Minibinder design against a Desulfurococcaceae metallophosphoesterase

Target sequence: MLSILALSDIHERTQRFKALAKLVEEAGGVELAIVAGDITYFKPASIAIKILEKLHEAVGSPILFIPGNCDDPRLTGSLDTSNNILNIHGKPVEVKGYIFYGIGGGGVSPFNTLIEYSEDDFNDLIRRASGIDPGRLIMITHQPVNGFFDKVDNMHIGSKVFREFMTARQPLLWITGHIHEHSGWIRSGGTVIVHPGPFMHGYYALITISGGSVAGVSIKRI

Starting binder: MTTFERNRKVMKEIVEFLKKQPKYRETAEKMEKHLDNGEYQEFSFIAGDVQSELGGEFDELLDLLI

The two are predicted to dock like this:
């Protein structure tokens, strides 16, 4: 069994980490924490790392993270990590027989945020996961999958390349962020999609994986 | 409205909020110039610096940006 805490869109709001840690402990604790981007709002990578260190201190589990579109682009180029806080952007990492693969950043926008990718860029990044057994594959992306938790002003803004990959490969679990107006989870084919909602508003997800399948998902709010 | 129009409206609200703060009047004018010139990265870096100092209602306005 693997127990996961999933957050996204912290946007520097660390004041709830103590309350989060208490609620997580009351739920039985977690073995791993996932942060699906936007740790900061236009701050240096050193600030993102300090925030993740505070999260690790509060919850006690190792952290896998990706940068969001509002994070320092240096977080896409270097694989420098600590023993307990691992940047998984563009890099498969194995935990308890499951392979986590992350893609940070958001889609191209007219606002020229710090980390923005075209669909061709997303294709280059996601094809690196094409050889991974989908029954063991857990995708972490800041940009949503087109059609899932991505509707803003009556438009779906998620990645169509991610949608094509999900349809073709059917990874076990896909965790997304970026879009603050949504939280929830759904099963689409063989894939469970989890969009925790913005942690800056107190949202988080608890996920359990058992026997090679997603056994439970709870979307919570502090 | 489009996501572009929505975010620009929020950015204007951020500028107007800061214009009401005597400490931030010059900063708001600089941010307004960046907004008018389509220099959104420059706007956002300044907004991040203000967030580090001000918090509160300013954080709530920033939360509306996508």
């Amino acid at each position: 069994m693997l127990s996961i805490l999933a957050l996204s869109d912290i946007h520097e709001r660390t004041q709830r980490f103590k309350a989060l840690a208490k609620l997580v402990e009351e739920a039985g604790g977690v073995e791993l924490a996932i942060v699906a981007g936007d740790i900061t709002y236009f701050k240096p990578a050193s600030i993102a790392i300090k925030i993740l260190e505070k999260l690790h201190e509060a919850v006690g589990s190792p952290i896998l993270f990706i940068p969001g579109n509002c994070d320092d682009p240096r977080l896409t180029g270097s694989l420098d990590t600590s023993n307990n806080i691992l940047n998984i952007h563009g890099k498969p990492v194995e935990v308890k027989g499951y392979i986590f693969y992350g893609i940070g950043g958001g889609g191209v926008s007219p606002f020229n945020t710090l980390i923005e990718y075209s669909e061709d860029d997303f294709n280059d990044l996601i094809r690196r996961a094409s050889g991974i057994d989908p029954g063991r594959l857990i995708m972490i992306t800041h940009q949503p999958v087109n059609g899932f938790f991505d509707k803003v002003d009556n438009m779906h803004i998620g990645s169509k390349v991610f949608r094509e990959f999900m349809t073709a490969r059917q990874p076990l679990l896909w965790i997304t962020g970026h879009i603050h107006e949504h939280s929830g989870w759904i099963r689409s084919g063989g894939t469970v999609i989890v969009h925790p909602g913005p942690f800056m508003h107190g949202y988080y997800a608890l996920i359990t994986i058992s026997g090679g399948s997603v056994a439970g998902v709870s979307i919570k709010r502090i | 409205m489009t996501t572009f129009e929505r975010n620009r409206k929020v950015m204007k609200e951020i500028v107007e909020f800061l214009k009401k703060q005597p400490k931030y009047r010059e900063t708001a004018e600089k941010m307004e110039k960046h907004l008018d010139n389509g220099e959104y990265q420059e706007f956002s870096f300044i907004a991040g610096d203000v967030q580090s100092e001000l918090g509160g209602e300013f954080d709530e306005l920033l939360d509306l940006l996508i």

All structures and binding outcomes here are computed by a model that judges predicted interfaces, and none is measured.

1. The first candidate makes N7S, Y40W and I66A in the starting binder. Asn7 (helix 1) and Tyr40 (helix 3) both rest against target Phe111, while the terminal Ile66 grazes target Val152 and Glu181. It ranks far worse, with no reliable bound structure, so the starting binder remains the template. Altering two partners of Phe111 at once may be the cause.

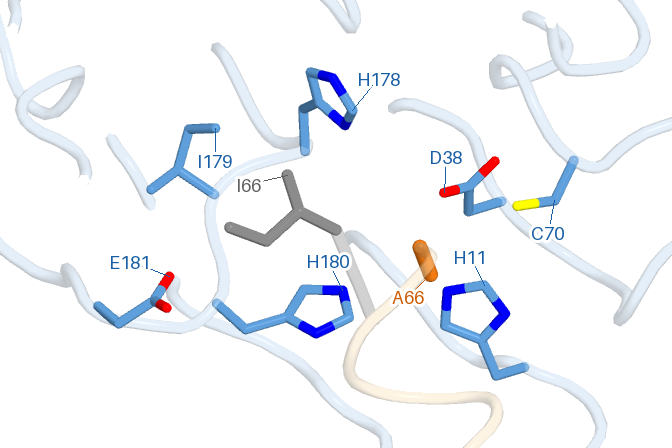
I66A near target His11, His180 and Glu181, with the old side chain gray, the new one orange and target residues blue. The close-ups each come from a single predicted structure, whose polar contacts are dashed; the discussion ignores those that don't recur across predictions.

2. F45N replaces a helix 3 ring lying against target Phe42 and Leu114, and D59N neutralizes a helix 4 salt bridge to target Arg13. The result is a predicted loss. Asn45 hydrogen-bonds to target Phe42 and Lys43 but leaves Leu114, and binder Asn7 and Met11 lose target Phe111. Polar bonds seem a poor trade for this hydrophobic contact.

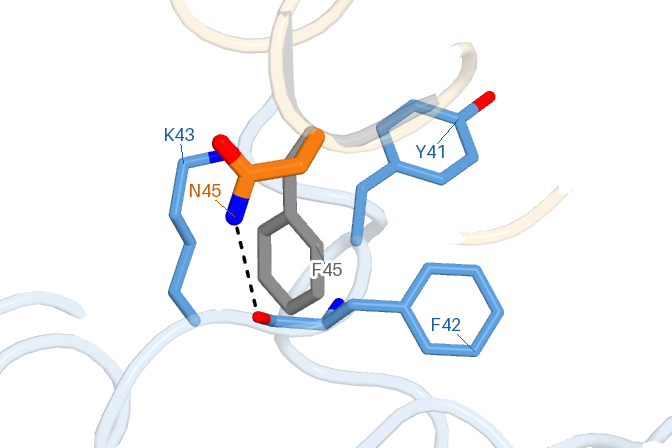
F45N beside target Tyr41, Phe42 and Lys43.

3. Four changes come together: R6Q, Y40L, D59R and D63N. Arg6 pairs with target Glu181, Tyr40 touches target Phe111, and both aspartates pair with target Arg13. The calculation strongly disfavors the candidate and cannot place it with confidence. Removing three salt bridges while setting a positive charge beside Arg13 is a plausible reason.

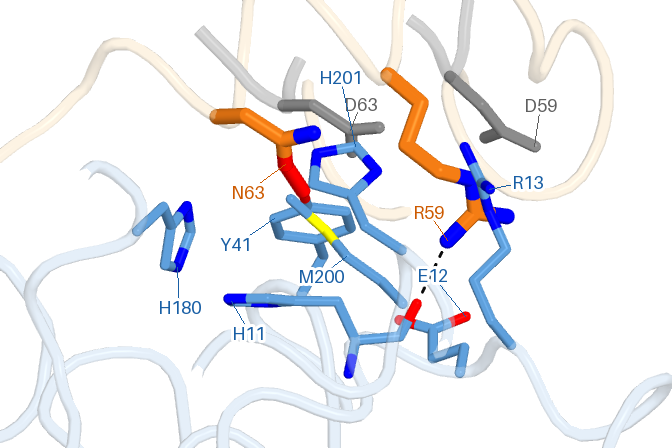
D63N and D59R around target Arg13, Met200 and His201.

4. This candidate carries N7E, S44R, Q51A and L62E. Asn7 contacts target Phe111, Ser44 and Gln51 hydrogen-bond to target Tyr41 and Lys43 respectively, and Leu62 leans on that same tyrosine. It is a much poorer predicted binder, with an uncertain placement. Three new charges against aromatic surfaces are probably costly to bury.

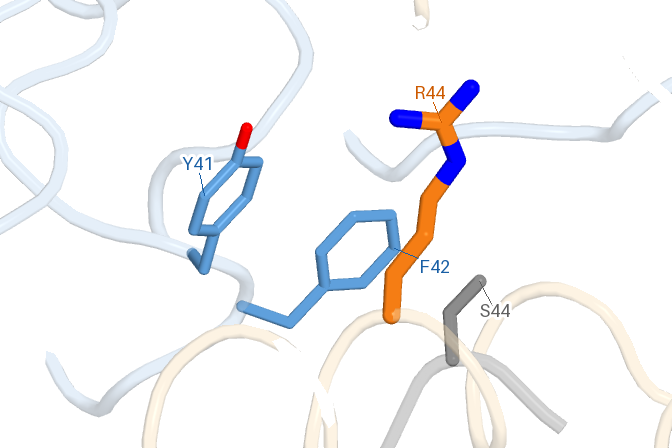
S44R next to target Tyr41 and Phe42.

5. S52A alters a helix 3 residue that only brushes target Lys43, and D59L removes the acid paired with target Arg13. The pair is predicted to weaken binding. Leu59 still touches Arg13, but the binder shifts, losing the Ser44 hydrogen bond and the contacts of Asn7 and Met11 with target Phe111. Candidate 2 loses these too, suggesting that they matter.

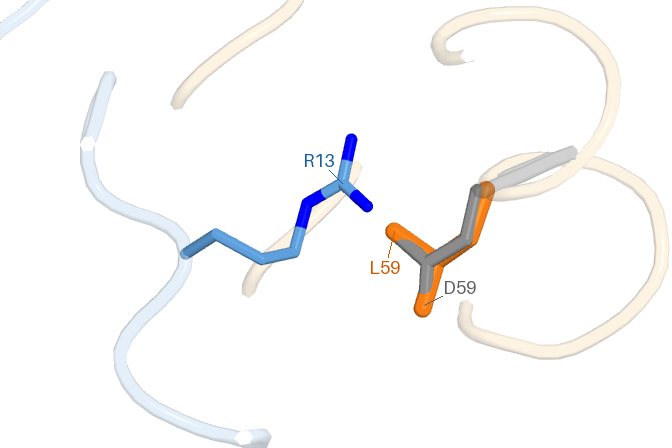
D59L beside target Arg13.

6. Next are T3S, K9E and K20E in helix 1, with S44N in helix 3. Thr3 touches target Val152, neither lysine has a lasting contact, and Ser44 hydrogen-bonds to target Tyr41 while touching target Phe42. The candidate ranks better and becomes the template. Asn44 keeps the serine's contacts, Ser3 hydrogen-bonds to target Asp153, and binder Ile66 settles against target His11, Tyr41 and His180. These additions may outweigh the lost Asp59 salt bridge, though no single change can be credited.

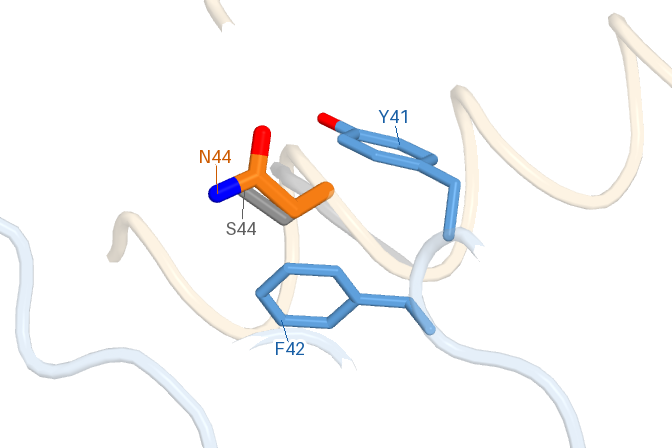
S44N against target Tyr41 and Phe42.

7. G48A adds a methyl group in helix 3, where only the backbone bonds to target Lys43, and D59E lengthens the acid touching target Arg13. A large predicted gain follows, and both changes enter the template. Ala48 nestles against target Tyr41, Phe42 and Lys43, neighboring Ala47 reaches that tyrosine, and Glu59 restores the salt bridge. Alanine probably fills a small gap and steadies the helix, but its share is not isolated.

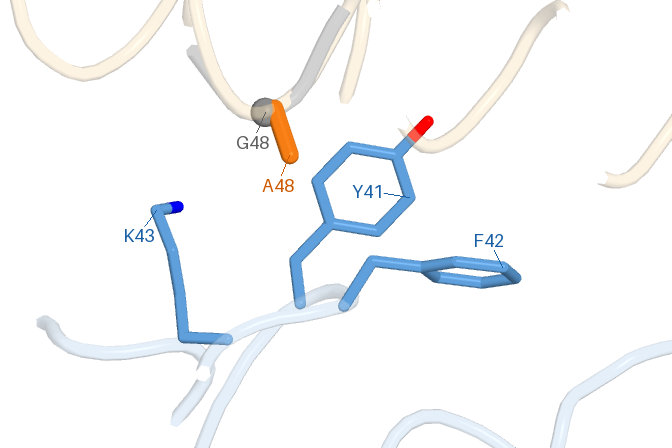
G48A among target Tyr41, Phe42 and Lys43.

8. Q41N, N44M and D63Y replace three polar residues. Binder Gln41 hydrogen-bonds to the backbone of target Asn112, Asn44 bonds to target Tyr41, and Asp63 pairs with target Arg13 while touching target Met200. This candidate ranks far worse. Both hydrogen bonds and the salt bridge disappear, and binder Ala47 and Ala48 lose target Tyr41. Tyr63 lies against Arg13 and Met200, apparently without compensating.

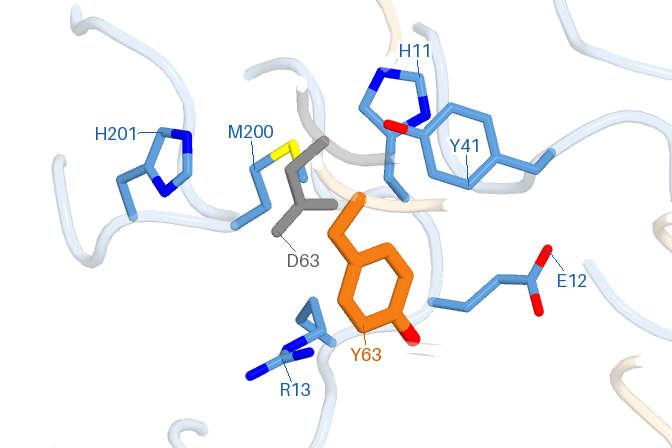
D63Y near target Arg13, Met200 and His201.

9. Q41I and N44L alter the same two hydrogen-bonding positions, and F45A removes the ring against target Phe42 and Leu114. Binding is predicted to weaken sharply. Ile41 and Leu44 find hydrophobic partners, including target Phe42, but neither side chain can hydrogen-bond, and binder Asn7 and Met11 leave target Phe111. Nonpolar contact alone seems insufficient to hold helix 3 in place.

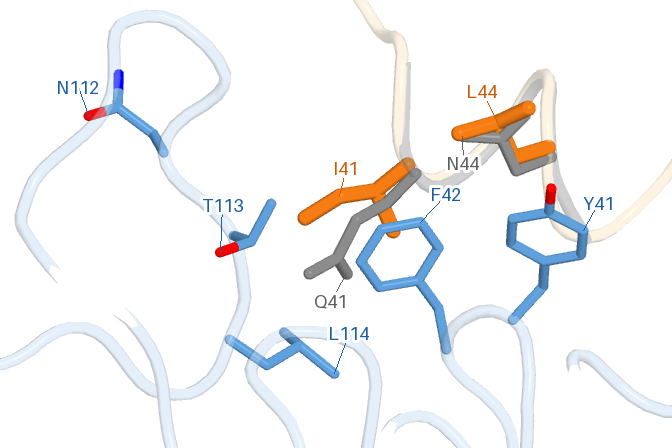
Q41I and N44L facing target Tyr41, Phe42, Asn112 and Leu114.

10. The changes here are A48R, S52K and D63Q. Ala48 fits against target Tyr41, Phe42 and Lys43, Ser52 skims that lysine, and Asp63 pairs with target Arg13. The predicted loss is large, and no dependable complex emerges. Arginine probably overfills the alanine's space, and both new positive charges may repel Lys43.

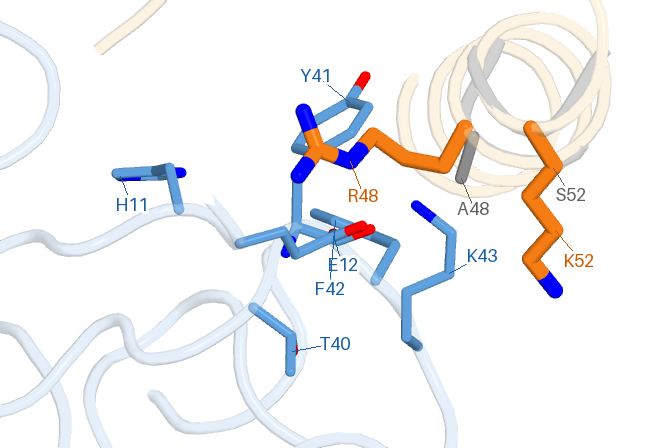
A48R and S52K near target Tyr41, Phe42 and Lys43.

11. R6L changes a residue that by now has no stable target contact, and Y40W enlarges the ring against target Phe111. The calculation disfavors the pair. Trp40 keeps Phe111 and adds a hydrogen bond to the backbone of target Pro110, while Leu6 stays clear of the target, so the contacts do not explain the loss.

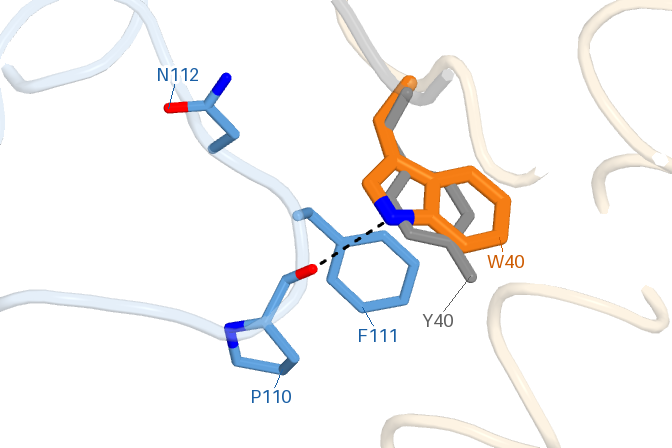
Y40W beside target Pro110, Phe111 and Asn112.

12. E13I and V15I alter helix 1 positions with no persistent target contact, and E59Q neutralizes the partner of target Arg13. This is a better predicted binder, and it takes over as the template. Gln59 still lies against Arg13, so a salt bridge from this position appears dispensable. Binder Ile66 regains contacts with target His180 and Met200 that lapsed in candidate 7. The new isoleucines stay off the interface, so any contribution is presumably indirect.

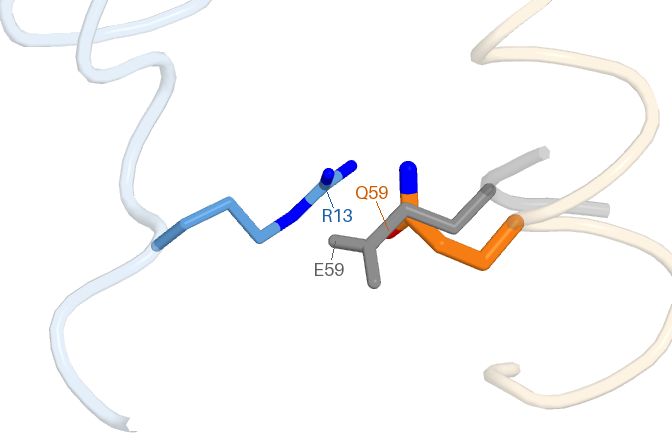
E59Q next to target Arg13.

13. Q41I returns, now with A48L. Gln41 bonds to target Asn112 and touches target Leu114, while Ala48 sits against target Tyr41, Phe42 and Lys43. The candidate ranks far worse, and its position on the target is unresolved. Since candidate 9 still docks with Ile41, crowding by Leu48 may add to the cost of removing glutamine.

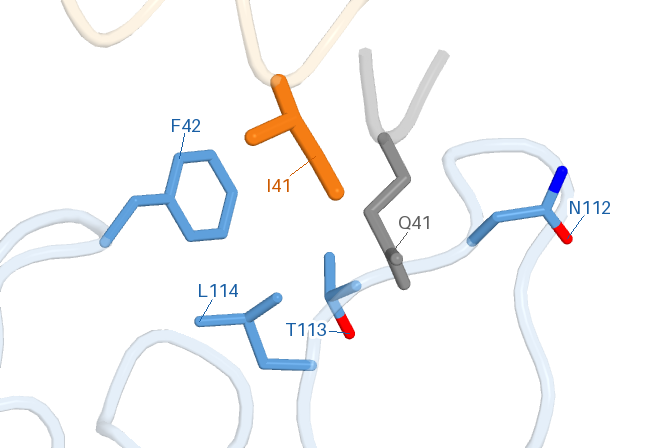
Q41I near target Phe42, Asn112 and Leu114.

14. S3R replaces the serine bonded to target Asp153, and A48S adds a hydroxyl beside target Tyr41, Phe42 and Lys43. Predicted binding is about the same, and the template is kept. Arg3 retains a backbone bond to Asp153 and pairs with target Glu181, while Ser48 hydrogen-bonds to all three of its neighbors. Small size may matter more than polarity at position 48.

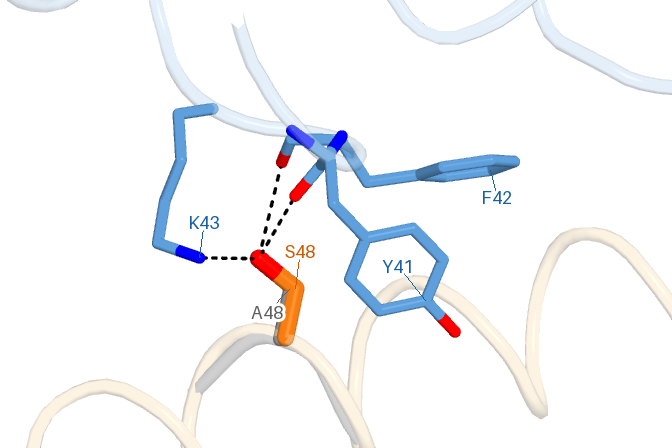
A48S among target Tyr41, Phe42 and Lys43.

15. Q41N and N44M are made without the D63Y of candidate 8, again replacing the residues bonded to target Asn112 and Tyr41. The calculation strongly disfavors them. The shorter Asn41 makes only glancing contacts, Met44 touches just target Phe42, and binder Ala47 and Ala48 again lose target Tyr41. This pair is thus enough for a large predicted loss, likely through the missing hydrogen bonds.

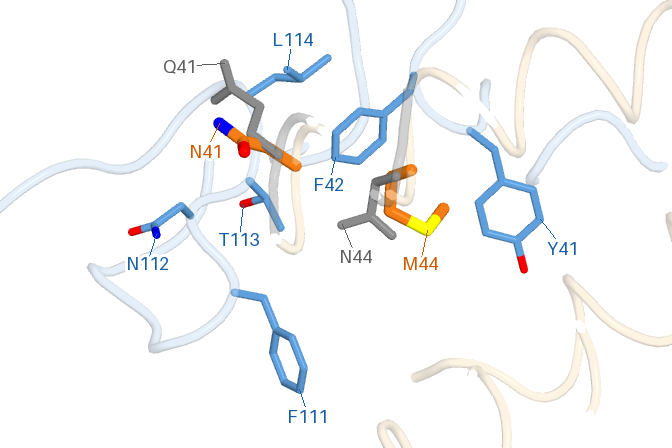
Q41N and N44M facing target Tyr41, Phe42, Phe111 and Asn112.

16. F4L and Y40F alter two rings that touch target Pro110 and Phe111, and Q41Y replaces the glutamine bonded to target Asn112. The outcome is a large predicted loss. Leu4 and Phe40 keep Phe111 but lose Pro110, and binder Tyr41 touches target Asn112 and Leu114 without a hydrogen bond. A looser grip on this loop is the likely reason.

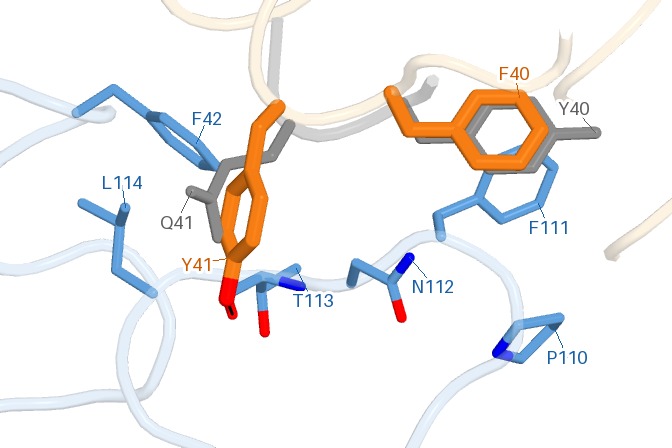
Q41Y and Y40F near target Pro110, Phe111, Asn112 and Leu114.

The best design is candidate 12, which ranks far better than the start and has a confidently predicted interface. It carries T3S, K9E, E13I, V15I, K20E, S44N, G48A and D59Q.

Final binder: MTSFERNREVMKIIIEFLKEQPKYRETAEKMEKHLDNGEYQEFNFIAADVQSELGGEFQELLDLLI

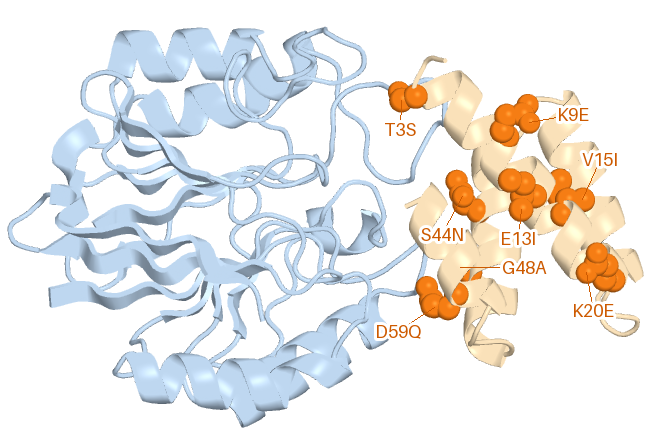
The final complex, with the target pale blue, the binder pale orange and side chains that differ from the start as orange spheres.

The predictions favor a binder that covers two aromatic patches on the target's loops. At target Pro110 and Phe111, they favor keeping binder Phe4 and Tyr40, supported by Asn7 and Met11. At target Tyr41 and Phe42, they favor a compact hydrogen-bonding residue such as asparagine at binder position 44, phenylalanine at 45, and alanine or serine at 48. Binder Gln41 ties into the backbone of target Asn112, and every candidate replacing it ranks far worse. Toward the edge, the favored design pairs Asp63 with target Arg13, accepts neutral glutamine at 59, and rests Leu62 and Ile66 against target Tyr41.

Although the changes always come in groups, the pattern argues against bulk at 48, nonpolar replacements at 41 and 44, charges against the aromatic patches, and positive residues facing target Arg13 or Lys43.